The target was a PemK/MazF family toxin from a Gammaproteobacteria bacterium, part of a type II toxin-antitoxin system. The binder was a nanobody, a single antibody domain with three variable loops, CDR1, CDR2 and CDR3.

Target sequence: MPLLYQPKPGSIVICDFRGYVAPEMVKTRPVVVLAKSPTHPQLLTVVPISTTQPVPALACHIQLTTSPIPGKVVTCWAKCDMVATVALSRLDRVKVGHRQYDVPTLNPAELTAIKAAVAAALGVP

Starting nanobody: EVQLQASGGGLVQPGGSLRLSCAASGIDIDDYFMSWYRQAPGKQREVVATIYILDYTIYQDSVEGRFTISRDMAKNTVYLQMNSLKPEDTAVYFCNAEGYLGRDPDYWGQGTQVTVSS

The two are predicted to dock like this:
């Protein structure tokens, strides 16, 4: 079940954020993989996924068209202002049922939108 | 030490309702997918309802529309609201926590008896 290799950008995986400090993400959550680290093979940049609807709508929250639970309709958002670098050891495949696992993948346009929202959250012109 | 404390069972007439509770300590239920199982006399234990990460829910066909699984994060508690109960719902009901991560162990609560007398 542990990941042997960095997932491709656009993959949806489970991330163990336990040990972080509130109000950081401190729970196990699905995440979008944005990028592999260019300098460290055990590091990745991720964005957590939430079902909390943003009010008001913010440019840093992208509603996903890809479900983090394959075959199920789930209304959820990528929280692009919570972009984080994490170790590969925090990651595992998405549980899709009892003893069933998958790695859903965003289409390229969806991944591009999320990267743009991260840039906006960081104040990148 | 992890504990799942199931309660709320009892004797009820057909068509009645019960609400089961599963209070957890030693884990955060938001880090686990939480299930209710049941076991009737002479039958195998079967999954009844599951609540996944992001509050996605799945039900056994025979209970869909009648049972509702939910959770309260402030109380670290999972519930099973059982409506329109039938004699075939008679069983011992068990709370289960299964980790999303391969390194997390699974946990079981003690059972609570639900009896629907005809």
């Amino acid at each position: 079940m542990p990941l042997l290799y960095q997932p491709k950008p656009g993959s949806i995986v489970i991330c163990d954020f336990r040990g972080y400090v509130a109000p950081e993400m401190v729970k196990t959550r699905p995440v979008v993989v944005l990028a592999k680290s260019p300098t460290h093979p055990q590091l990745l940049t991720v964005v957590p996924i939430s079902t909390t609807q943003p009010v008001p709508a913010l440019a840093c929250h992208i509603q996903l068209t890809t479900s983090p639970i394959p075959g199920k309709v789930v209304t959820c958002w990528a929280k692009c202002d919570m972009v984080a670098t994490v170790a590969l050891s925090r990651l595992d495949r998405v549980k899709v049922g009892h003893r069933q696992y998958d790695v859903p993948t965003l289409n390229p346009a969806e991944l591009t939108a999320i990267k743009a929202a991260v840039a906006a959250a960081l104040g990148v012109p | 030490e992890v504990q799942l404390q199931a309660s709320g069972g009892g004797l009820v007439q057909p068509g009645g309702s019960l609400r089961l509770s599963c209070a957890a300590s030693g884990i955060d239920i938001d880090d686990y997918f939480m299930s209710w199982y049941r076991q009737a006399p002479g039958k195998q234990r079967e999954v009844v309802a599951t609540i996944y990460i992001l509050d996605y829910t799945i039900y056994q066909d025979s209970v869909e529309g009648r049972f509702t699984i939910s959770r309260d994060m402030a109380k670290n508690t999972v519930y099973l609201q059982m409506n329109s109960l039938k004699p075939e719902d008679t069983a011992v009901y068990f709370c289960n926590a299964e980790g999303y991560l391969g390194r997390d162990p699974d946990y079981w609560g003690q059972g609570t008896q639900v009896t629907v007398s005809s």

The site was built mostly from strands and loops. It included a largely nonpolar patch around Pro30 and Ile69, a stretch running from Val94 to His98, and charged residues such as Asp16, Arg18, Lys27 and Asp92. Residues are numbered sequentially along each chain, not by an antibody scheme.

All structures here were modelled, and every effect on binding was judged from the computed interface rather than measured. Each variant was made from the running best and compared with it.

## Tyr100Leu

Tyr100Leu, in CDR3, was expected to help. The tyrosine had rested against the target's Thr28 and Lys95, while the leucine kept only Thr28. A smaller nonpolar side chain may have fitted more comfortably, though the contacts alone did not explain the gain. This variant became the running best.

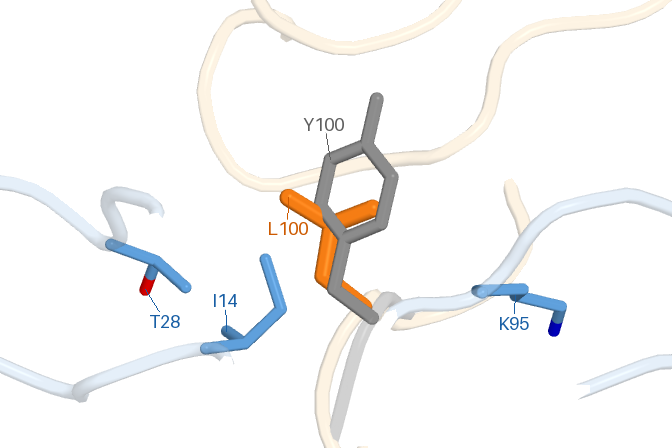
Tyr100Leu, with the old side chain in gray, the new one in orange, and the target's Ile14, Thr28 and Lys95 in blue. Only one of the repeated predictions is pictured each time, with dashes for its possible hydrogen bonds; the text follows the consensus of the predictions, so the two can differ.

## Asp28Glu

Lengthening a CDR1 side chain with Asp28Glu left predicted binding about the same. The aspartate had formed a salt bridge with the target's Lys27, whereas the glutamate found no lasting partner. That bridge apparently contributed little, perhaps because the binder's Asp30 also paired with Lys27. Asp28 stayed.

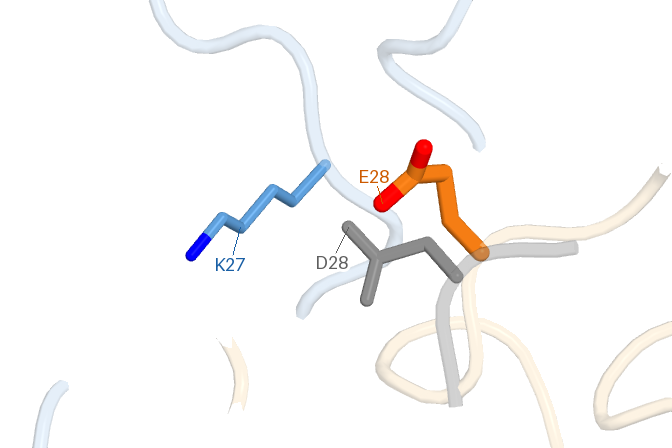
Asp28Glu beside the target's Lys27.

## Phe33Tyr

With Phe33Tyr in CDR1, predicted binding was much stronger. The phenylalanine had lain against the target's Lys95 and Gly97. Tyrosine kept the Lys95 contact and added a hydrogen bond to that residue's backbone, suggesting that the new hydroxyl anchored the ring.

Nearby, the binder's Tyr52 gained a hydrogen bond to the backbone of the target's His98, and framework residue Val47 met that same histidine. Some contacts were lost, including those with the target's Pro68 and Ile69, but the mutation was carried forward.

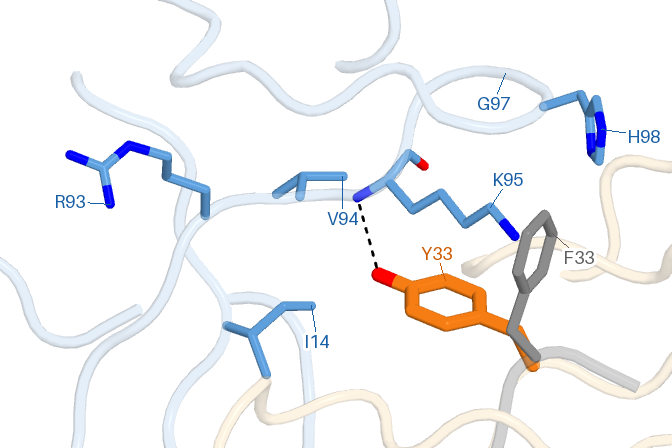
Phe33Tyr with the target's Val94, Lys95, Gly97 and His98.

## Asp55Val

Asp55Val, in CDR2, was expected to hurt. The aspartate had only grazed the target's Thr51, and valine sat more firmly against it. However, the binder's Asp31 and Tyr52 lost their hydrogen bonds to the target backbone. The branched side chain may have nudged the loops out of place, and it was not kept.

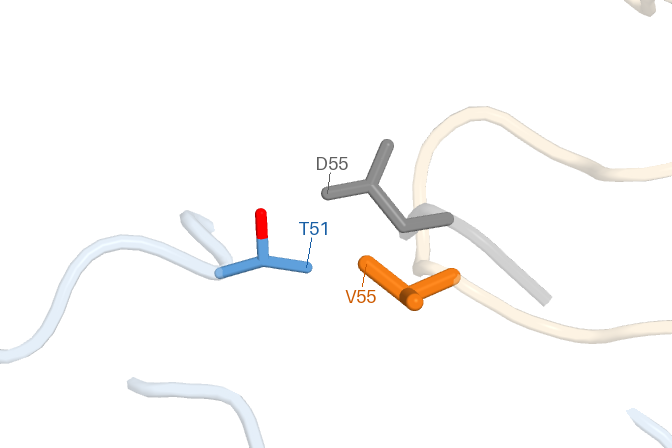
Asp55Val next to the target's Thr51.

## Arg103Leu

Predicted binding was much weaker after Arg103Leu in CDR3. The arginine had made a salt bridge with the target's Asp16 and a hydrogen bond to the backbone of Ser89. Leucine could do neither and made no consistent contact. Those polar interactions evidently outweighed any repulsion from the target's nearby Arg18, so Arg103 remained.

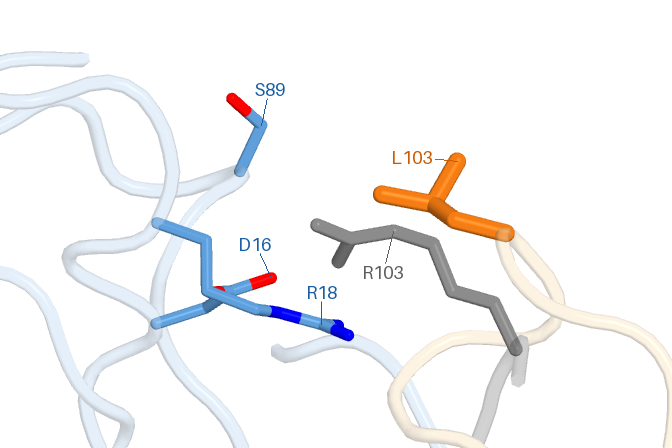
Arg103Leu among the target's Asp16, Arg18 and Ser89.

## Tyr33Glu

Tyr33Glu, in CDR1, was expected to hurt badly. Glutamate formed a salt bridge with the target's Lys95, but gave up the tyrosine's packing and backbone hydrogen bond. The binder's Val47 and Ile53 also lost contacts. An exposed charge pair, competing with water, was probably a poor substitute for a well-seated ring. Tyr33 was retained.

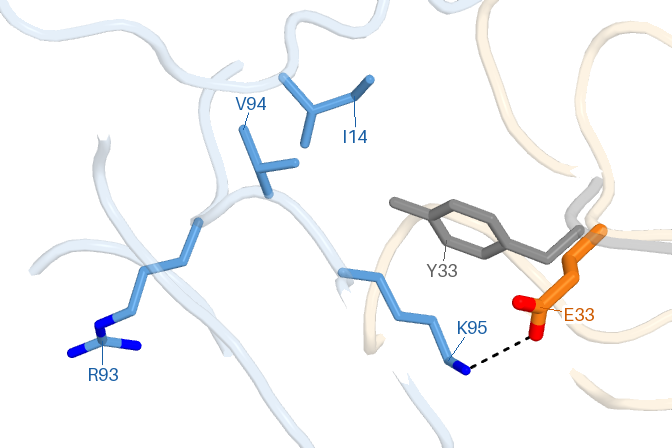
Tyr33Glu with the target's Ile14, Arg93, Val94 and Lys95.

## Ile53Gly

Removing a CDR2 side chain through Ile53Gly made predicted binding far weaker. Isoleucine had nestled among the target's Ile14, Pro30, Ile69 and Val94, and glycine held none of these contacts. The binder's neighbouring Tyr52 also rearranged. The change likely left a nonpolar hollow unfilled and loosened the loop, and it was dropped.

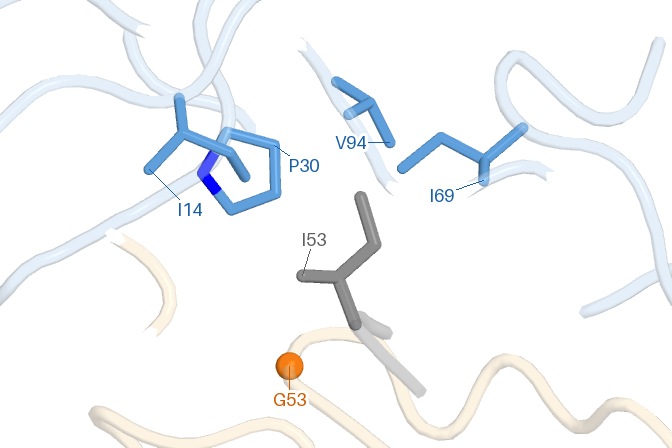
Ile53Gly amid the target's Ile14, Pro30, Ile69 and Val94.

## Glu98Met and Leu101Val

Together, the CDR3 mutations Glu98Met and Leu101Val were expected to hurt greatly. The binder's Glu98 had formed a salt bridge with the target's Lys95 and a hydrogen bond with its Tyr101, while the binder's Leu101 had touched Asp16 and Thr28. The variant could not be placed reliably on the target, so its contacts were unknown. The lost charge, the shorter side chain or both could have been responsible. Neither mutation was kept.

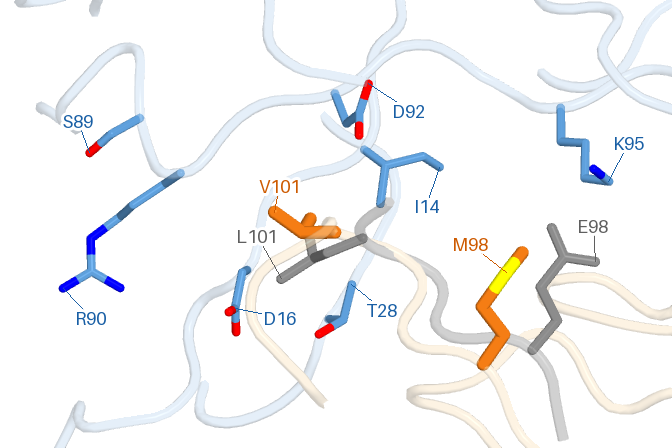
Glu98Met and Leu101Val, with target residues including Asp16, Thr28 and Lys95.

## Leu100Ser and Leu101Tyr

Pairing Leu100Ser with Leu101Tyr in CDR3 gave much weaker predicted binding. Leu100 had by now settled against the target's Ile14 and Thr28, but serine only brushed its surroundings. The new tyrosine left Leu101's partners, Asp16 and Thr28, for the target's Pro2. The binder's Tyr52 lost contacts too. The loop seemed to lose its snug fit, although neither mutation could be blamed alone, and both leucines stayed.

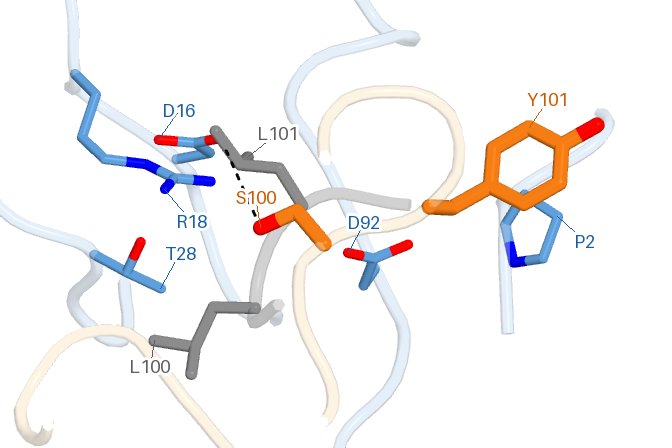
Leu100Ser and Leu101Tyr near the target's Pro2, Asp16 and Thr28, with the old binder laid onto the new pose.

## Leu54Phe and Leu101Met

Combining Leu54Phe in CDR2 with Leu101Met in CDR3 was expected to help. Phenylalanine kept the leucine's contacts with the target's Pro30, Ile49, Thr51, Val74 and Cys76, and reached Ile12, Pro68 and Ile69 as well. Methionine kept the target's Asp16 and Thr28 while extending to Arg90, Leu91 and Asp92.

A broad ring plausibly filled the nonpolar pocket better, and a flexible chain could follow the more polar surface under CDR3. Their separate contributions were not tested. The pair became the running best.

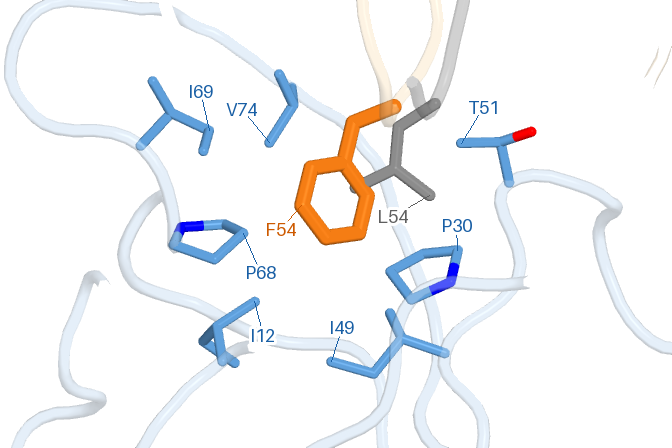
Leu54Phe among the target's Ile12, Pro30, Ile49, Thr51, Pro68, Ile69 and Val74.

## Tyr52His

Predicted binding was weaker with Tyr52His in CDR2. Tyrosine had stretched along the target's Lys95, Val96 and Gly97 and hydrogen-bonded to the backbone of His98. Histidine instead touched Val94 and Lys95, bonding to the latter's backbone, and was probably too short to span the same stretch. The binder's Asp31 also traded contacts with the target's Thr28 for salt bridges to Lys27 and Arg29. Tyr52 stayed.

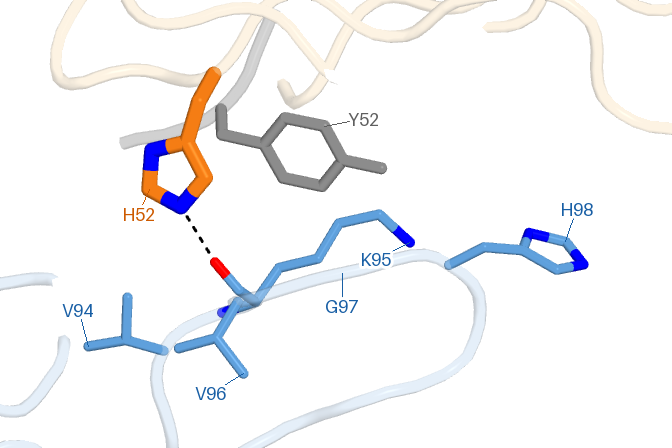
Tyr52His along the target's Val94 to His98.

## Gly102Ser

Gly102Ser, in CDR3, was expected to make little difference. Serine preserved the glycine's backbone hydrogen bond to the target's Asp92 and added another through its side chain. Elsewhere, the binder's Asp55 lost a hydrogen bond it had acquired with the target's Thr51. These changes may have cancelled out, and glycine was retained.

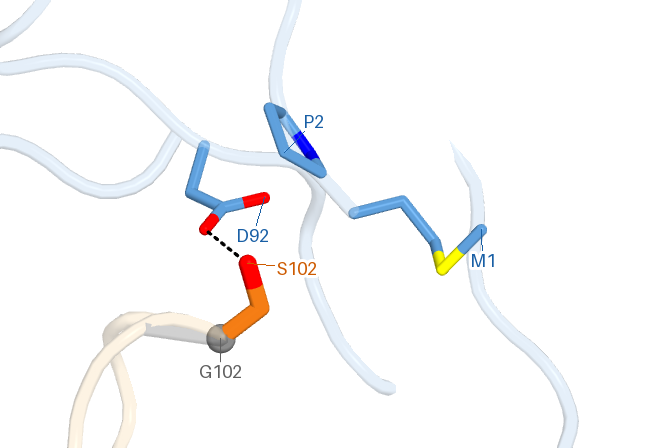
Gly102Ser near the target's Met1, Pro2 and Asp92.

## Tyr33Arg and Arg103Gly

Tyr33Arg in CDR1 together with Arg103Gly in CDR3 left predicted binding far weaker. No dependable pose emerged for this variant. It removed both the ring that had held the target's Lys95 and the arginine that had engaged Asp16 and Ser89. Other replacements at each position had been costly alone, so both mutations may have contributed. The pair was discarded.

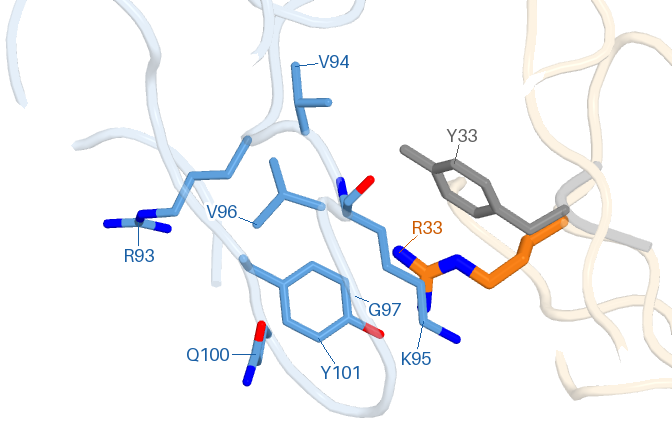
Tyr33Arg near the target's Arg93, Lys95 and Tyr101, with the variant laid onto the earlier design's pose.

## Tyr56Ile

The CDR2 mutation Tyr56Ile was expected to hurt severely. Tyrosine had touched the target's Ile69, Lys72 and Val96, with a hydrogen bond to the Val96 backbone. Isoleucine kept Ile69 and Lys72 and picked up Val74, but let go of Val96. The binder's Tyr52 also slipped off Val96 and Gly97. The long ring and its hydroxyl appeared to tie these two parts of the site together, and Tyr56 remained.

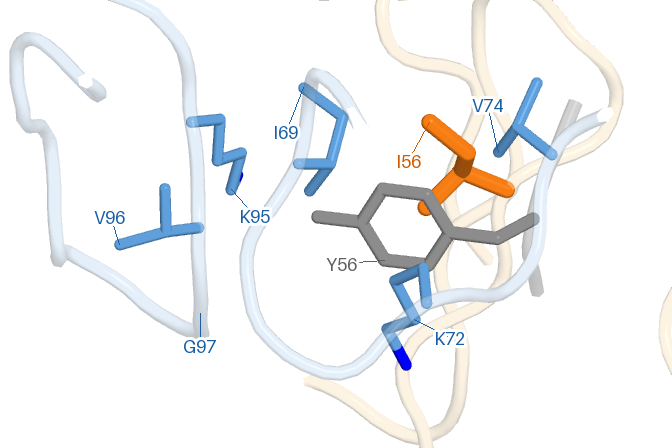
Tyr56Ile with the target's Ile69, Lys72, Val74 and Val96.

## Gly102Arg

With Gly102Arg in CDR3, predicted binding was essentially unchanged. Arginine kept the backbone hydrogen bond to the target's Asp92 and added a salt bridge to it, a hydrogen bond to the Met1 backbone and contact with the target's Tyr101. It also approached the target's positively charged Arg93, which may have offset those gains. As with serine, extra contacts brought no clear benefit, so Gly102 stayed.

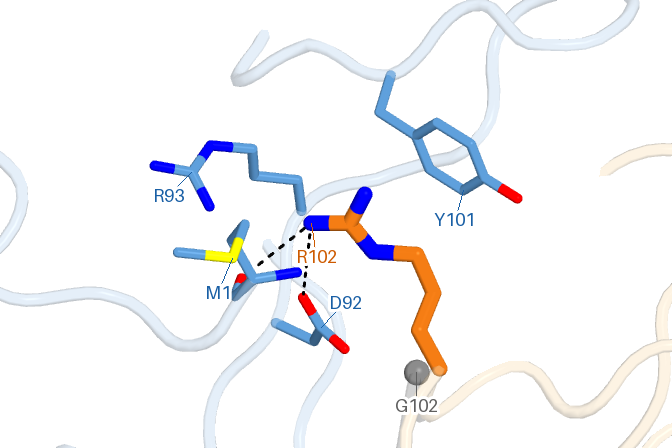
Gly102Arg with the target's Met1, Asp92, Arg93 and Tyr101.

## Ile58Glu

Ile58Glu, in CDR2, was expected neither to help nor to hurt. Isoleucine had leaned against the target's Lys72, and glutamate formed a salt bridge with it. Lysine offers both a nonpolar stem and a charged tip, and either seemed an equally useful partner here. The running best kept Ile58.

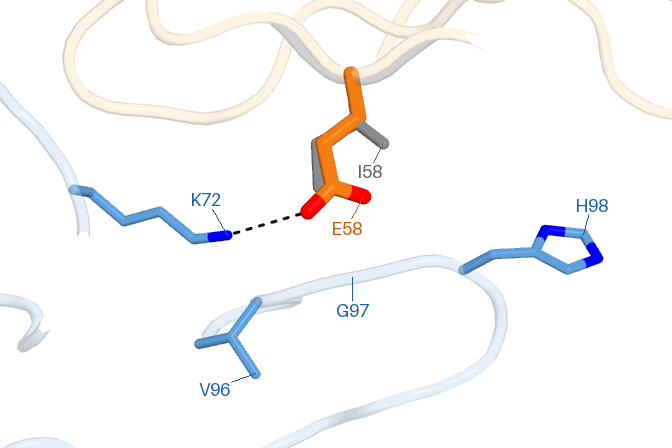
Ile58Glu beside the target's Lys72.

## Asp31Arg and Gly102Glu

Predicted binding fell sharply with Asp31Arg in CDR1 plus Gly102Glu in CDR3. Asp31 had hydrogen-bonded to the side chain and backbone of the target's Thr28. Arginine kept a bond to Thr28 and reached Asp16 and the Val26 backbone, but came close to the positive Arg18. Glutamate kept the backbone bond to the target's Asp92 and touched Met1, but put a negative charge beside that aspartate.

The pose shifted, and the binder lost its salt bridges to the target's Lys27 and Tyr33's hydrogen bond to Lys95. Repulsion at either position could have contributed. Neither mutation was carried forward.

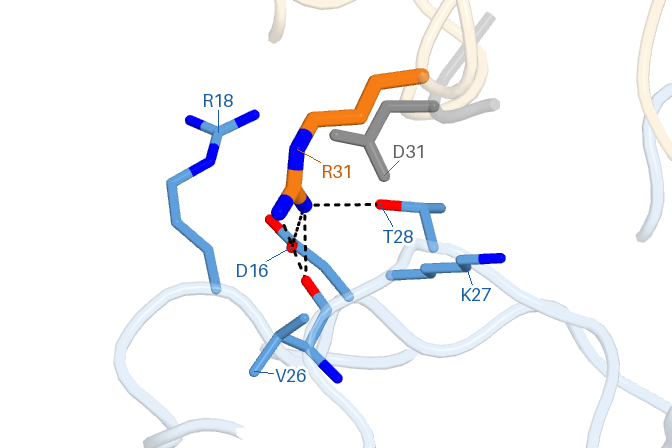
Asp31Arg with the target's Asp16, Arg18, Val26, Lys27 and Thr28.

## Met101Thr

Met101Thr, in CDR3, was expected to hurt a great deal. Methionine had spanned the target's Asp16, Thr28, Arg90, Leu91 and Asp92, whereas threonine reached only Asp92. The binder's Ile53 and Phe54 lost contacts too. The short, branched side chain probably could not fill the space, and Met101 was retained.

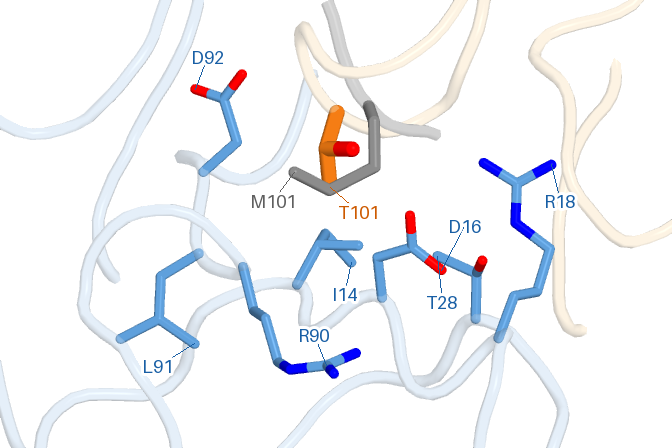
Met101Thr among the target's Asp16, Thr28, Arg90, Leu91 and Asp92.

## The best design

The overall best carried Phe33Tyr, Leu54Phe, Tyr100Leu and Leu101Met. Its predicted binding was much stronger than that of the starting nanobody, and its interface was modelled with confidence.

Final sequence: EVQLQASGGGLVQPGGSLRLSCAASGIDIDDYYMSWYRQAPGKQREVVATIYIFDYTIYQDSVEGRFTISRDMAKNTVYLQMNSLKPEDTAVYFCNAEGLMGRDPDYWGQGTQVTVSS

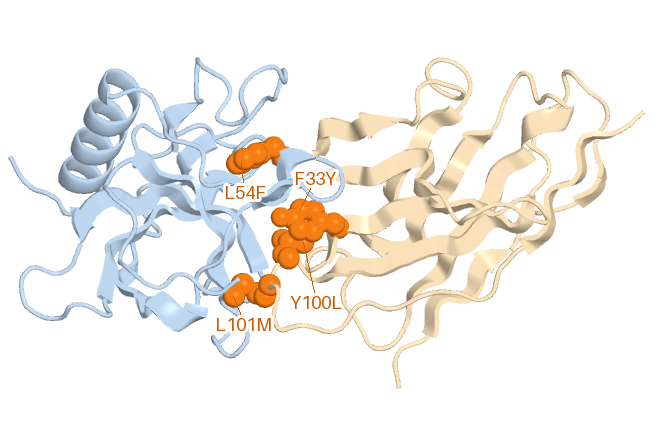
The final complex, with the target in pale blue, the binder in pale orange and the side chains that differ from the start as orange spheres.

## What this target wants

Along the target's Lys95 to His98 stretch, the predictions favored tyrosines at binder positions 33, 52 and 56, each combining packing with a hydrogen bond to the target backbone. The nonpolar patch around the target's Pro30 suited the binder's Ile53 and Phe54, although the phenylalanine was only tested alongside Met101.

In CDR3, the predictions favored leucine at 100, a long, flexible side chain such as methionine at 101, and arginine at 103 facing the target's Asp16. The binder's Asp31 and Glu98 also looked worth keeping, though each was changed only as part of a pair. Binder positions 28, 58 and 102 tolerated the single mutations tried, without gaining from them.

The predictions argued against shrinking side chains at binder positions 53 and 101, replacing the tyrosines at 33, 52 and 56, or putting valine in place of Asp55. More tentatively, they discouraged new like charges beside the target's Arg18 or Asp92. Close packing backed by hydrogen bonds to the target backbone generally fared better than adding a salt bridge.